The target is Blr0366, a protein from Bradyrhizobium; the sequence used here may cover only one of its domains. The site is mostly helical, with an acidic stretch beside a patch of nonpolar and aromatic side chains.

Target sequence: MRTGRHRCCASCIREDGPYLIGMMKLTLVQDQAIQALMAGIVGAETFDRVFAGIRFDNIEGTMLYAFAGNAEVASDIEDSYSPYIAAVASQVLDKQVDVVIVMPKVLQ

Starting antibody Fv: VH: QVELVQSGAEVKKPGESLKISCKGSGYSSTARTIGWVRQAPGKGLEWMGIIDPRFSSIRYSPSFQGQVTISADKSISTAYLQWSSLKASDTAMYYCATKRKRSVAFAYWGQGTLVTVSS VL: DIALTQPASVSGSPGQSITISCTGTSSDGVNLDYVSWYQQHPGKAPKLMIYDVNKRSSGVSNRFSGSKSGNTASLTISGLQAEDEADYYCSSLILNIPAQVFGGGTKLTVL

Predicted complex (target, then binder):
């Protein structure tokens, strides 16, 4: 995996806000676009049931991070849908996405 | 190890109904994504559809939408393929298969169920 | 509505290398990053050989390798042996039909 979080070097720290190292936050529009395309792929009813509350949050290199309700749901989405999410996200972000990690939401 | 065991061969007449099964074992999930693949005699593989009982989601190939019913019983780790009215053209080998994690590849296949429909 | 095109047949002599192609187009929604290859001997279920372009399934000989370039994925079998004679299918993800598709299959004959 690439460890870089910036354009310039592996040791450079991004200075804009709370996020450390090379991570690029997705905009709300990008997150919503990925969700909409996934809903088109799996069907709206399936999307609402399966992907309830999902958020596509950030990208590090070619690794996209998403957050879903709990660990079981996150693991199941990753197992079954990560190839579809990667393809859709690559299209929305105009960047290569090779790996999708779905994590449980952190509430505090 | 993951193992998929399918119901036995069937000989049927046109117009009869049929439900064949695919039972999974050897993994902790009581339900995994199961795909159905048809192979007519002497022909290639055709993707029919997929079911994910964990999410109660089913997707059909356009060629098979409305032609068959895919279902599952998560409690016994079994997927089903069903016809309400068989046709002679339904004569084929039917395989079930399950995916590798984080891939679309079918890593584990059942032994196949031969369905013969003739008058 | 086929999105993956394979040659109907290929042949080779023992010891040679052969390549089977699988061609898709992006206009059909094919994503070859997820191409897989299956071997099927007569009367047997398909067996996964290669997945995700170039990863060998467990127990598969290193004589089998996969690659892709542009709109074409390739399965290469080196050191061809008699038992390699079989039908070979590619398969991959299709986004505009939210499903998977198989290529039409290639019969490999070992001369």
């Amino acid at each position: 995996m690439r460890t870089g979080r910036h354009r310039c070097c592996a040791s450079c720290i991004r200075e804009d806000g709370p996020y450390l190292i090379g991570m690029m936050k997705l905009t709300l529009v990008q997150d919503q676009a990925i969700q909409a395309l996934m809903a088109g792929i799996v069907g709206a009813e399936t999307f609402d049931r399966v992907f309830a509350g999902i958020r596509f949050d950030n990208i590090e290199g070619t690794m996209l991070y998403a957050f879903a309700g709990n660990a079981e749901v996150a693991s199941d989405i990753e197992d079954s849908y990560s190839p579809y999410i990667a393809a859709v996200a690559s299209q929305v972000l105009d960047k290569q996405v090779d790996v999708v990690i779905v994590m449980p939401k952190v509430l505090q | 190890q993951v193992e998929l065991v399918q119901s036995g061969a069937e000989v049927k007449k046109p117009g009869e109904s049929l439900k064949i099964s695919c039972k999974g074992s050897g993994y902790s999930s009581t339900a995994r994504t199961i795909g159905w693949v048809r192979q007519a005699p002497g022909k290639g593989l055709e993707w029919m559809g997929i079911i994910d009982p964990r999410f109660s989601s089913i997707r059909y190939s356009p060629s098979f939408q409305g032609q068959v019913t895919i279902s599952a019983d998560k409690s016994i780790s079994t997927a089903y393929l069903q016809w309400s009215s068989l046709k002679a053209s339904d004569t084929a080998m039917y395989y079930c298969a399950t995916k590798r994690k984080r891939s679309v590849a079918f890593a584990y296949w059942g032994q196949g169920t031969l369905v013969t429909v003739s008058s | 509505d086929i999105a993956l095109t394979q040659p109907a047949s290929v042949s080779g002599s023992p010891g040679q290398s052969i390549t089977i192609s699988c061609t898709g187009t992006s206009s059909d929604g094919v994503n070859l990053d997820y191409v897989s290859w299956y071997q099927q001997h007569p009367g047997k279920a398909p067996k996964l050989m290669i997945y995700d372009v170039n990863k060998r399934s467990s127990g598969v000989s290193n004589r089998f390798s996969g690659s892709k370039s542009g709109n074409t994925a390739s399965l290469t079998i080196s050191g061809l042996q008699a038992e390699d004679e079989a039908d070979y299918y590619c398969s991959s993800l299709i986004l505009n039909i939210p499903a998977q598709v198989f290529g039409g299959g290639t019969k490999l004959t070992v001369l």

All structures and effects on binding described here are computed, not measured. Residues are numbered sequentially along each chain, not by an antibody scheme. Antibody residues carry the prefix VH or VL, and unprefixed residues belong to the target. Each variant is built on the parent, the best design so far.

The first mutation, VH R59L, replaces a CDR-H2 arginine that lies against V42 and hydrogen-bonds to the backbone of I41 and V42. The prediction is essentially unchanged, so the parent stays. Leucine keeps the V42 contact, and a new hydrogen bond from VL D33 to Q96 may offset the lost ones.

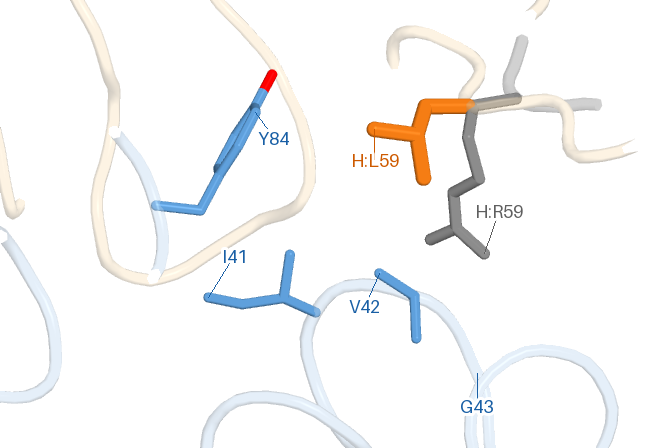
VH R59L near I41, V42 and Y84, with the old side chain gray, the new one orange and target residues blue. Throughout, dashed lines are the polar contacts of just the one model drawn; only those that persist from model to model count as bonds in the text.

The next variant combines VH S57G, VH R102L, VL L95N and VL A99S. The original residues respectively hydrogen-bond to Y81, form a salt bridge with E78, touch A87 and graze Y84. It comes out far behind in the prediction. No reliable binding arrangement emerges, plausibly because polar and nonpolar contacts are removed together.

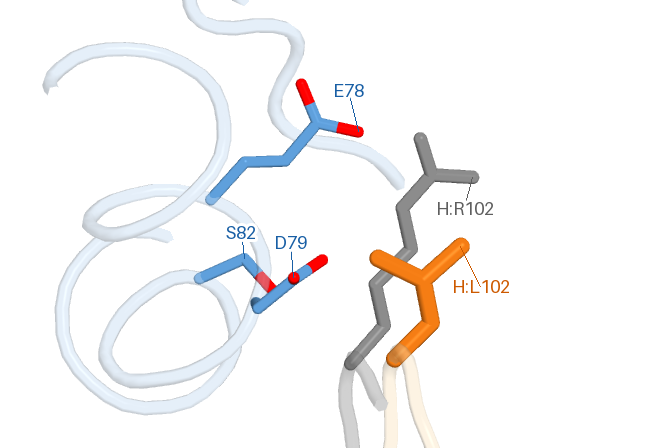
VH R102L overlaid on the parent's pose, near E78, D79 and S82.

VL I97G removes a CDR-L3 side chain with no lasting target contact. The calculation favors it, and it becomes the parent. Glycine only brushes I41, but VL L95 reaches V88, VL N31 meets A87 and VH S57 meets T46, while VL P98 leaves I41. A more flexible loop may let the interface settle differently.

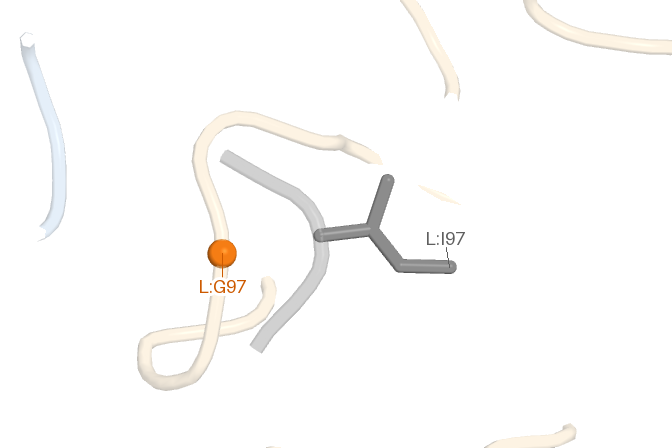
VL I97G, with no target residue close enough to draw.

VH R59Y, VL L95Y and VL G97I are tried together. Here the arginine loosely borders I41, V42, Y81 and Y84, the leucine rests on A87 and V88, and the glycine skims I41. The modelled interaction gets much weaker, and the antibody cannot be placed with confidence. Added bulk may crowd the patch, and the helpful glycine is also undone.

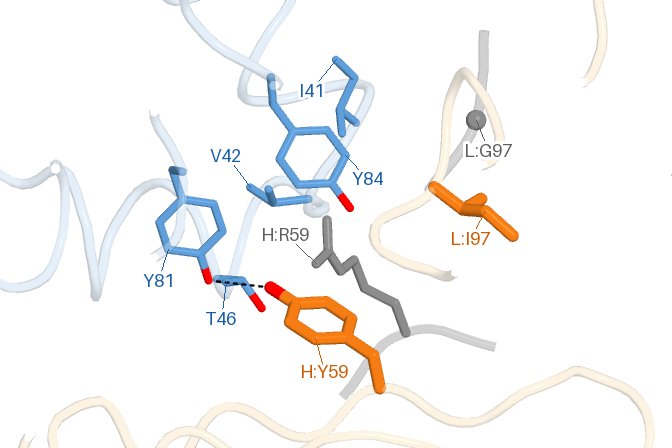
VH R59Y and VL G97I near I41, V42, Y81 and Y84.

Another variant carries VH F55Y, VH R102G and VL I94A. The phenylalanine nestles among V50, D76, I77 and Y81, the arginine pairs with E78, and the isoleucine has no consistent partner. The combination underperforms badly in silico, yielding no dependable complex. Losing the charge facing E78 is a possible cause, though this variant cannot single it out.

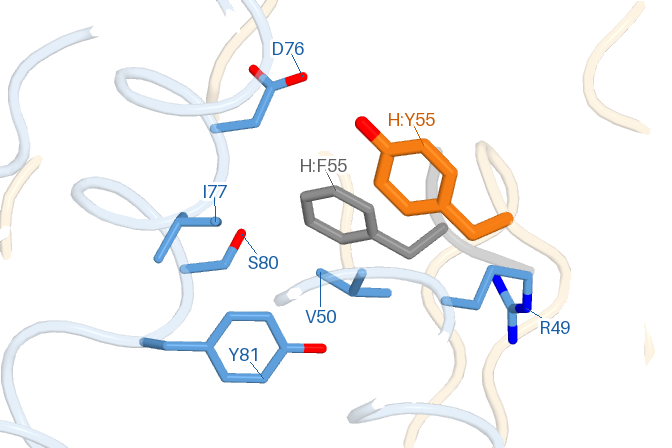
VH F55Y overlaid on the parent's pose, among V50, D76, I77 and Y81.

VH R54K and VH R102K, made alongside VL A99G, replace arginines that form salt bridges with D76 and E78, respectively; the alanine makes no regular contact. This variant comes out ahead in the prediction and is the new parent. Both lysines keep their bridges, and the glycine backbone hydrogen-bonds to Y84, although VH K54 lacks the former bond to S80 and VL L95 leaves V88. Conserving charge probably makes the swaps tolerable, but the gain belongs to the set.

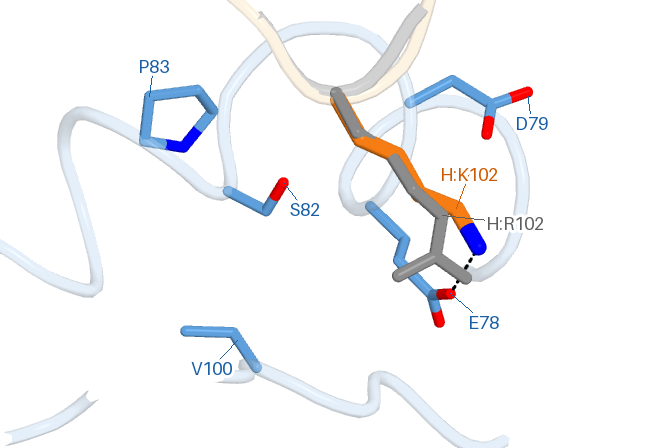
VH R102K beside E78, D79 and S82.

VL L93M alters a CDR-L3 leucine touching P83, Y84 and A87. The calculation sees little difference, and the leucine is retained. Methionine holds P83 and Y84 but not A87, and some contacts elsewhere lapse. These losses do not explain the even result.

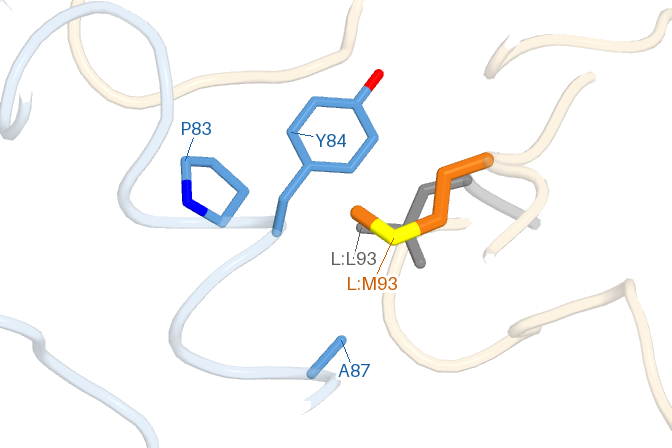
VL L93M beside P83, Y84 and A87.

Next come VH R59Q, VH K102I, VL N31L and VL L93I. The arginine contacts I41 and V42, the lysine pairs with E78, and both VL residues meet A87, the leucine also covering P83 and Y84. The calculation strongly disfavors the set and finds no convincing pose. Charge is again removed opposite E78, but the other mutations may contribute.

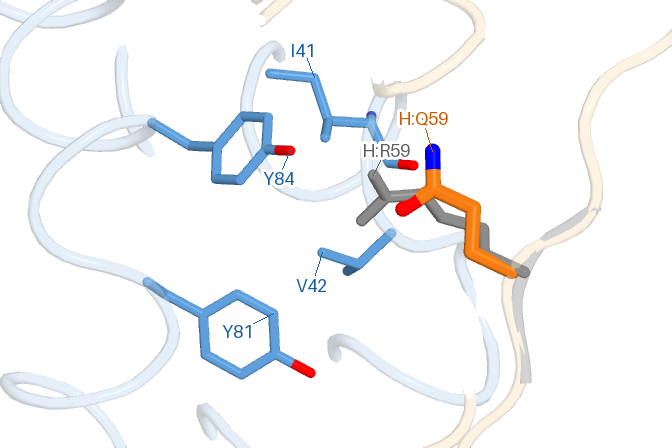
VH R59Q overlaid on the parent's pose, near I41, V42, Y81 and Y84.

VH F55Y, now alone, adds a hydroxyl to the ring lying against V50, D76 and Y81. The modelled interaction gets stronger, and the mutation is kept. Tyrosine gives up Y81 but stays on V50 and hydrogen-bonds to D76, which also gains a salt bridge from VH R32. Better pairing of this carboxylate probably outweighs the contacts lost. A useful mutation can thus hide in an unfavorable combination.

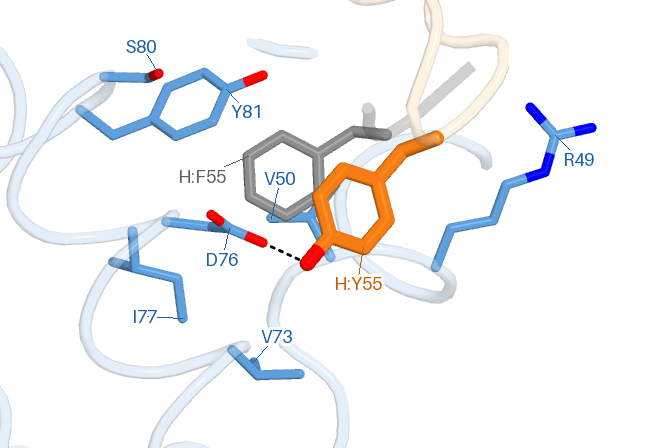
VH F55Y among R49, V50, D76 and Y81.

VH Y55E puts an acid in place of that D76-bonded tyrosine. It comes out behind in the prediction. Glutamate preserves the V50 contact and a backbone hydrogen bond to R49, and adds a bond to Y81, but its charge sits close to D76. Repulsion is the likely cost, along with VH R32 letting go of D76 and S80.

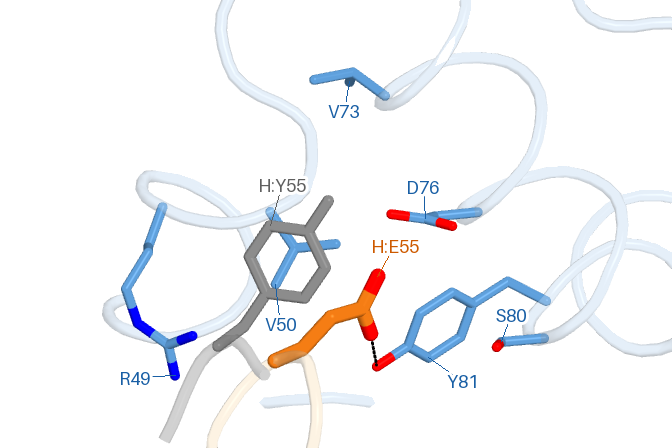
VH Y55E near R49, V50, D76 and Y81.

VL G99I enlarges the glycine whose backbone bonds to Y84. Variant and parent perform about equally in silico, so glycine stays. Isoleucine finds no stable partner, but new hydrogen bonds elsewhere, including one from the VH A31 backbone to S80, may balance the losses.

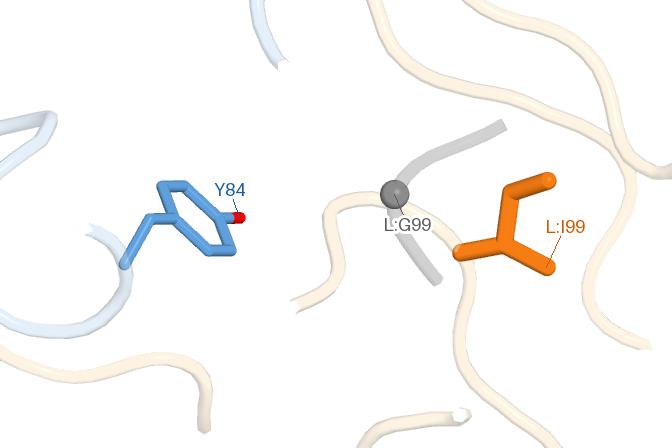
VL G99I beside Y84.

VH S103R, VL L93V and VL L95I change a serine grazing D79 and P83, a leucine on P83, Y84 and A87, and a leucine on I41 and A87. The variant is disfavored by the calculation. Isoleucine spreads across L37, A87, V88 and Q91, but valine retains only Y84, arginine forms no salt bridge, and VL G99 loses its Y84 bond. Thinner coverage around P83 and Y84 may outweigh the wider reach.

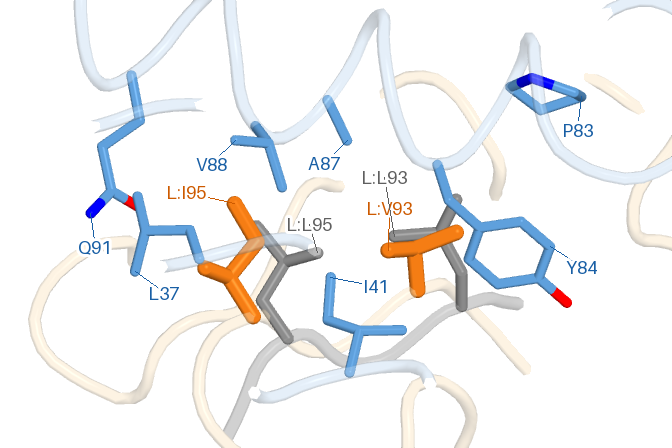
VL L95I and VL L93V near L37, P83, Y84, A87, V88 and Q91.

VH K102I, by itself, replaces the CDR-H3 lysine that lies along E78, pairs with its charge and makes a backbone-to-backbone hydrogen bond with D79. The modelled interaction weakens. The backbone bond survives while the E78 contacts disappear, suggesting that the long, positive side chain matters.

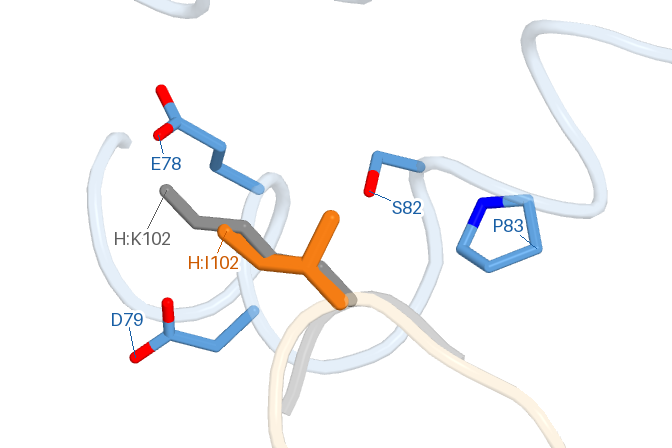
VH K102I beside E78, D79, S82 and P83.

VL V30I, VL N31V, VL L93M and VL P98M are introduced together. The original valine and proline have no persistent contacts, the asparagine touches A87, and the leucine touches P83, Y84 and A87. This variant outperforms the parent in silico and replaces it. VL M98 now spans I41, V42, Y81 and Y84, VL V31 keeps A87, VL M93 keeps P83 and Y84, and VL I30 stays off the target. Filling the hydrophobic patch is a plausible source of the gain, though no mutation is isolated here.

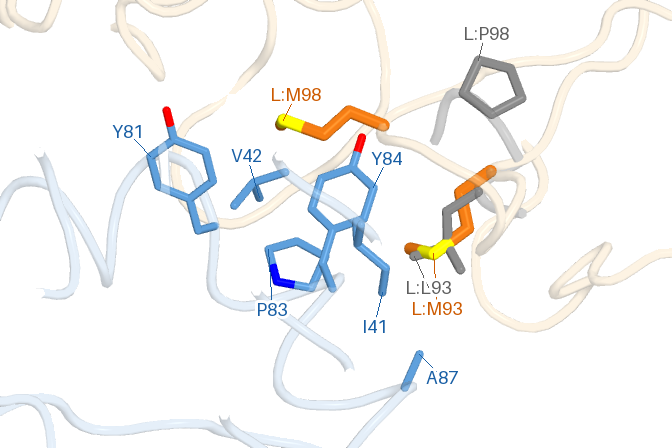
VL L93M and VL P98M among I41, V42, Y81, P83, Y84 and A87.

VL M98A trims the methionine spanning I41, V42, Y81 and Y84. The prediction puts it behind the parent. Alanine still touches I41 and Y84 and gains a backbone bond to Y84, but misses V42 and Y81, and several VH hydrogen bonds vanish. This supports a role for methionine's reach.

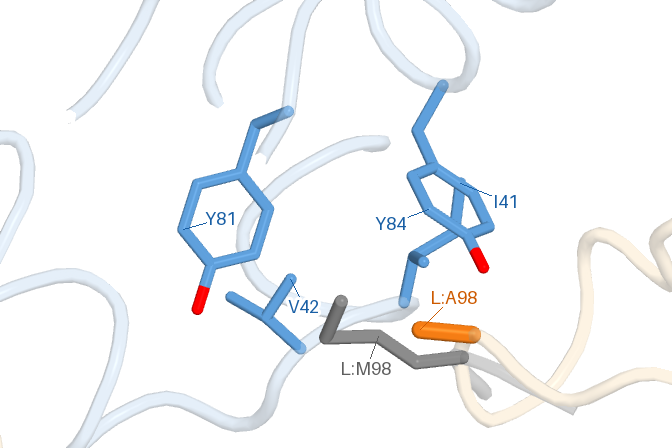
VL M98A near I41, V42, Y81 and Y84.

VH K102N swaps the lysine paired with E78 for a neutral, polar residue. The modelled interaction becomes far weaker. Asparagine keeps the D79 backbone bond and hydrogen-bonds to S82 and the E78 backbone, yet these apparently cannot replace the salt bridge.

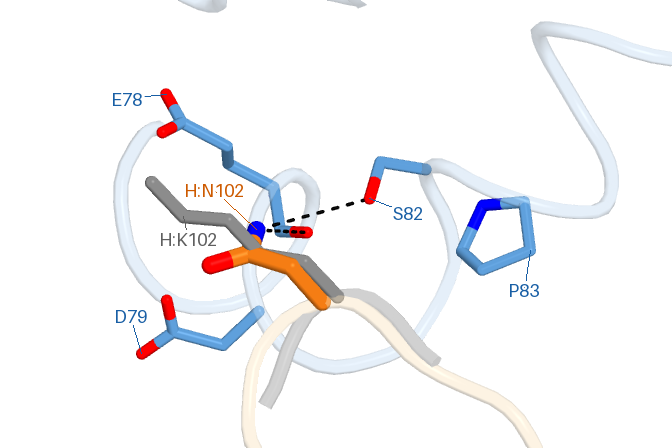
VH K102N beside E78, D79 and S82.

VH S56D, VH K102R and VL M93Y change a serine whose backbone bonds to R49, the lysine at E78, and the methionine on P83 and Y84. The variant underperforms by a wide margin in silico. All those contacts persist and tyrosine adds a bond to the P83 backbone, but VH A31, VH D52 and VH S57 lose hydrogen bonds. The bulky ring or added acid may shift the fit, though the contacts hardly explain so large a drop.

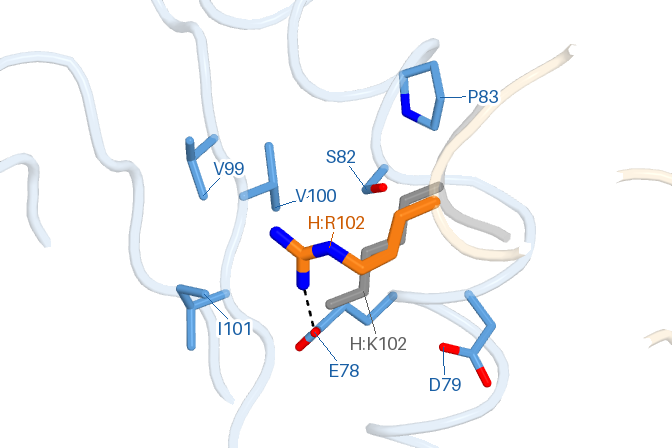
VH K102R near E78, D79, S82 and P83.

The best design carries VH R54K, VH F55Y and VH R102K with VL V30I, VL N31V, VL L93M, VL I97G, VL P98M and VL A99G. It comes out far ahead of the start in the prediction, with a confidently modelled interface.

Final sequence: VH: QVELVQSGAEVKKPGESLKISCKGSGYSSTARTIGWVRQAPGKGLEWMGIIDPKYSSIRYSPSFQGQVTISADKSISTAYLQWSSLKASDTAMYYCATKRKKSVAFAYWGQGTLVTVSS VL: DIALTQPASVSGSPGQSITISCTGTSSDGIVLDYVSWYQQHPGKAPKLMIYDVNKRSSGVSNRFSGSKSGNTASLTISGLQAEDEADYYCSSMILNGMGQVFGGGTKLTVL

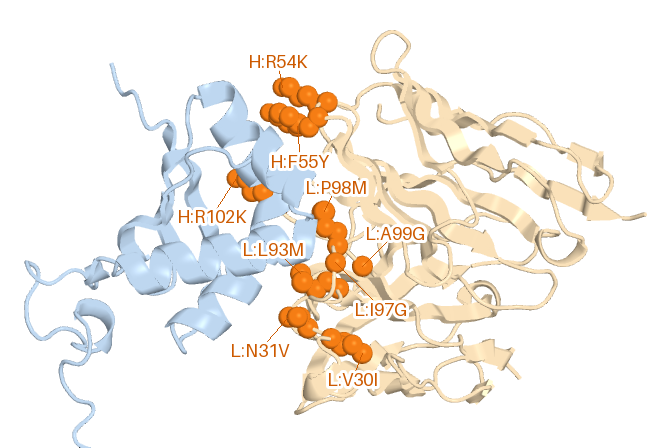
The final complex, with the target pale blue, the antibody pale orange and side chains that differ from the start as orange spheres.

Along the target's acidic stretch, the predictions favor positive charges and hydrogen-bond donors. The clearest case is VH position 102, where lysine or arginine pairs with E78; every variant lacking that charge falls behind. Tyrosine is preferred at VH position 55, covering V50 while bonding to D76. VH R32 and VH K54 also pair with D76, and VH K101 with D79, though their separate contributions are untested.

On the nonpolar patch, the predictions favor a long, flexible hydrophobic residue at VL position 98, reaching I41, V42, Y81 and Y84, with glycine beside it at VL position 97. Leucine or methionine suits VL position 93 against P83 and Y84. They argue against an acid near D76, a neutral residue opposite E78 and a cut to alanine at VL position 98. Aromatic or beta-branched replacements at VL positions 93 and 95 also merit caution, although they are disfavored only as parts of combinations.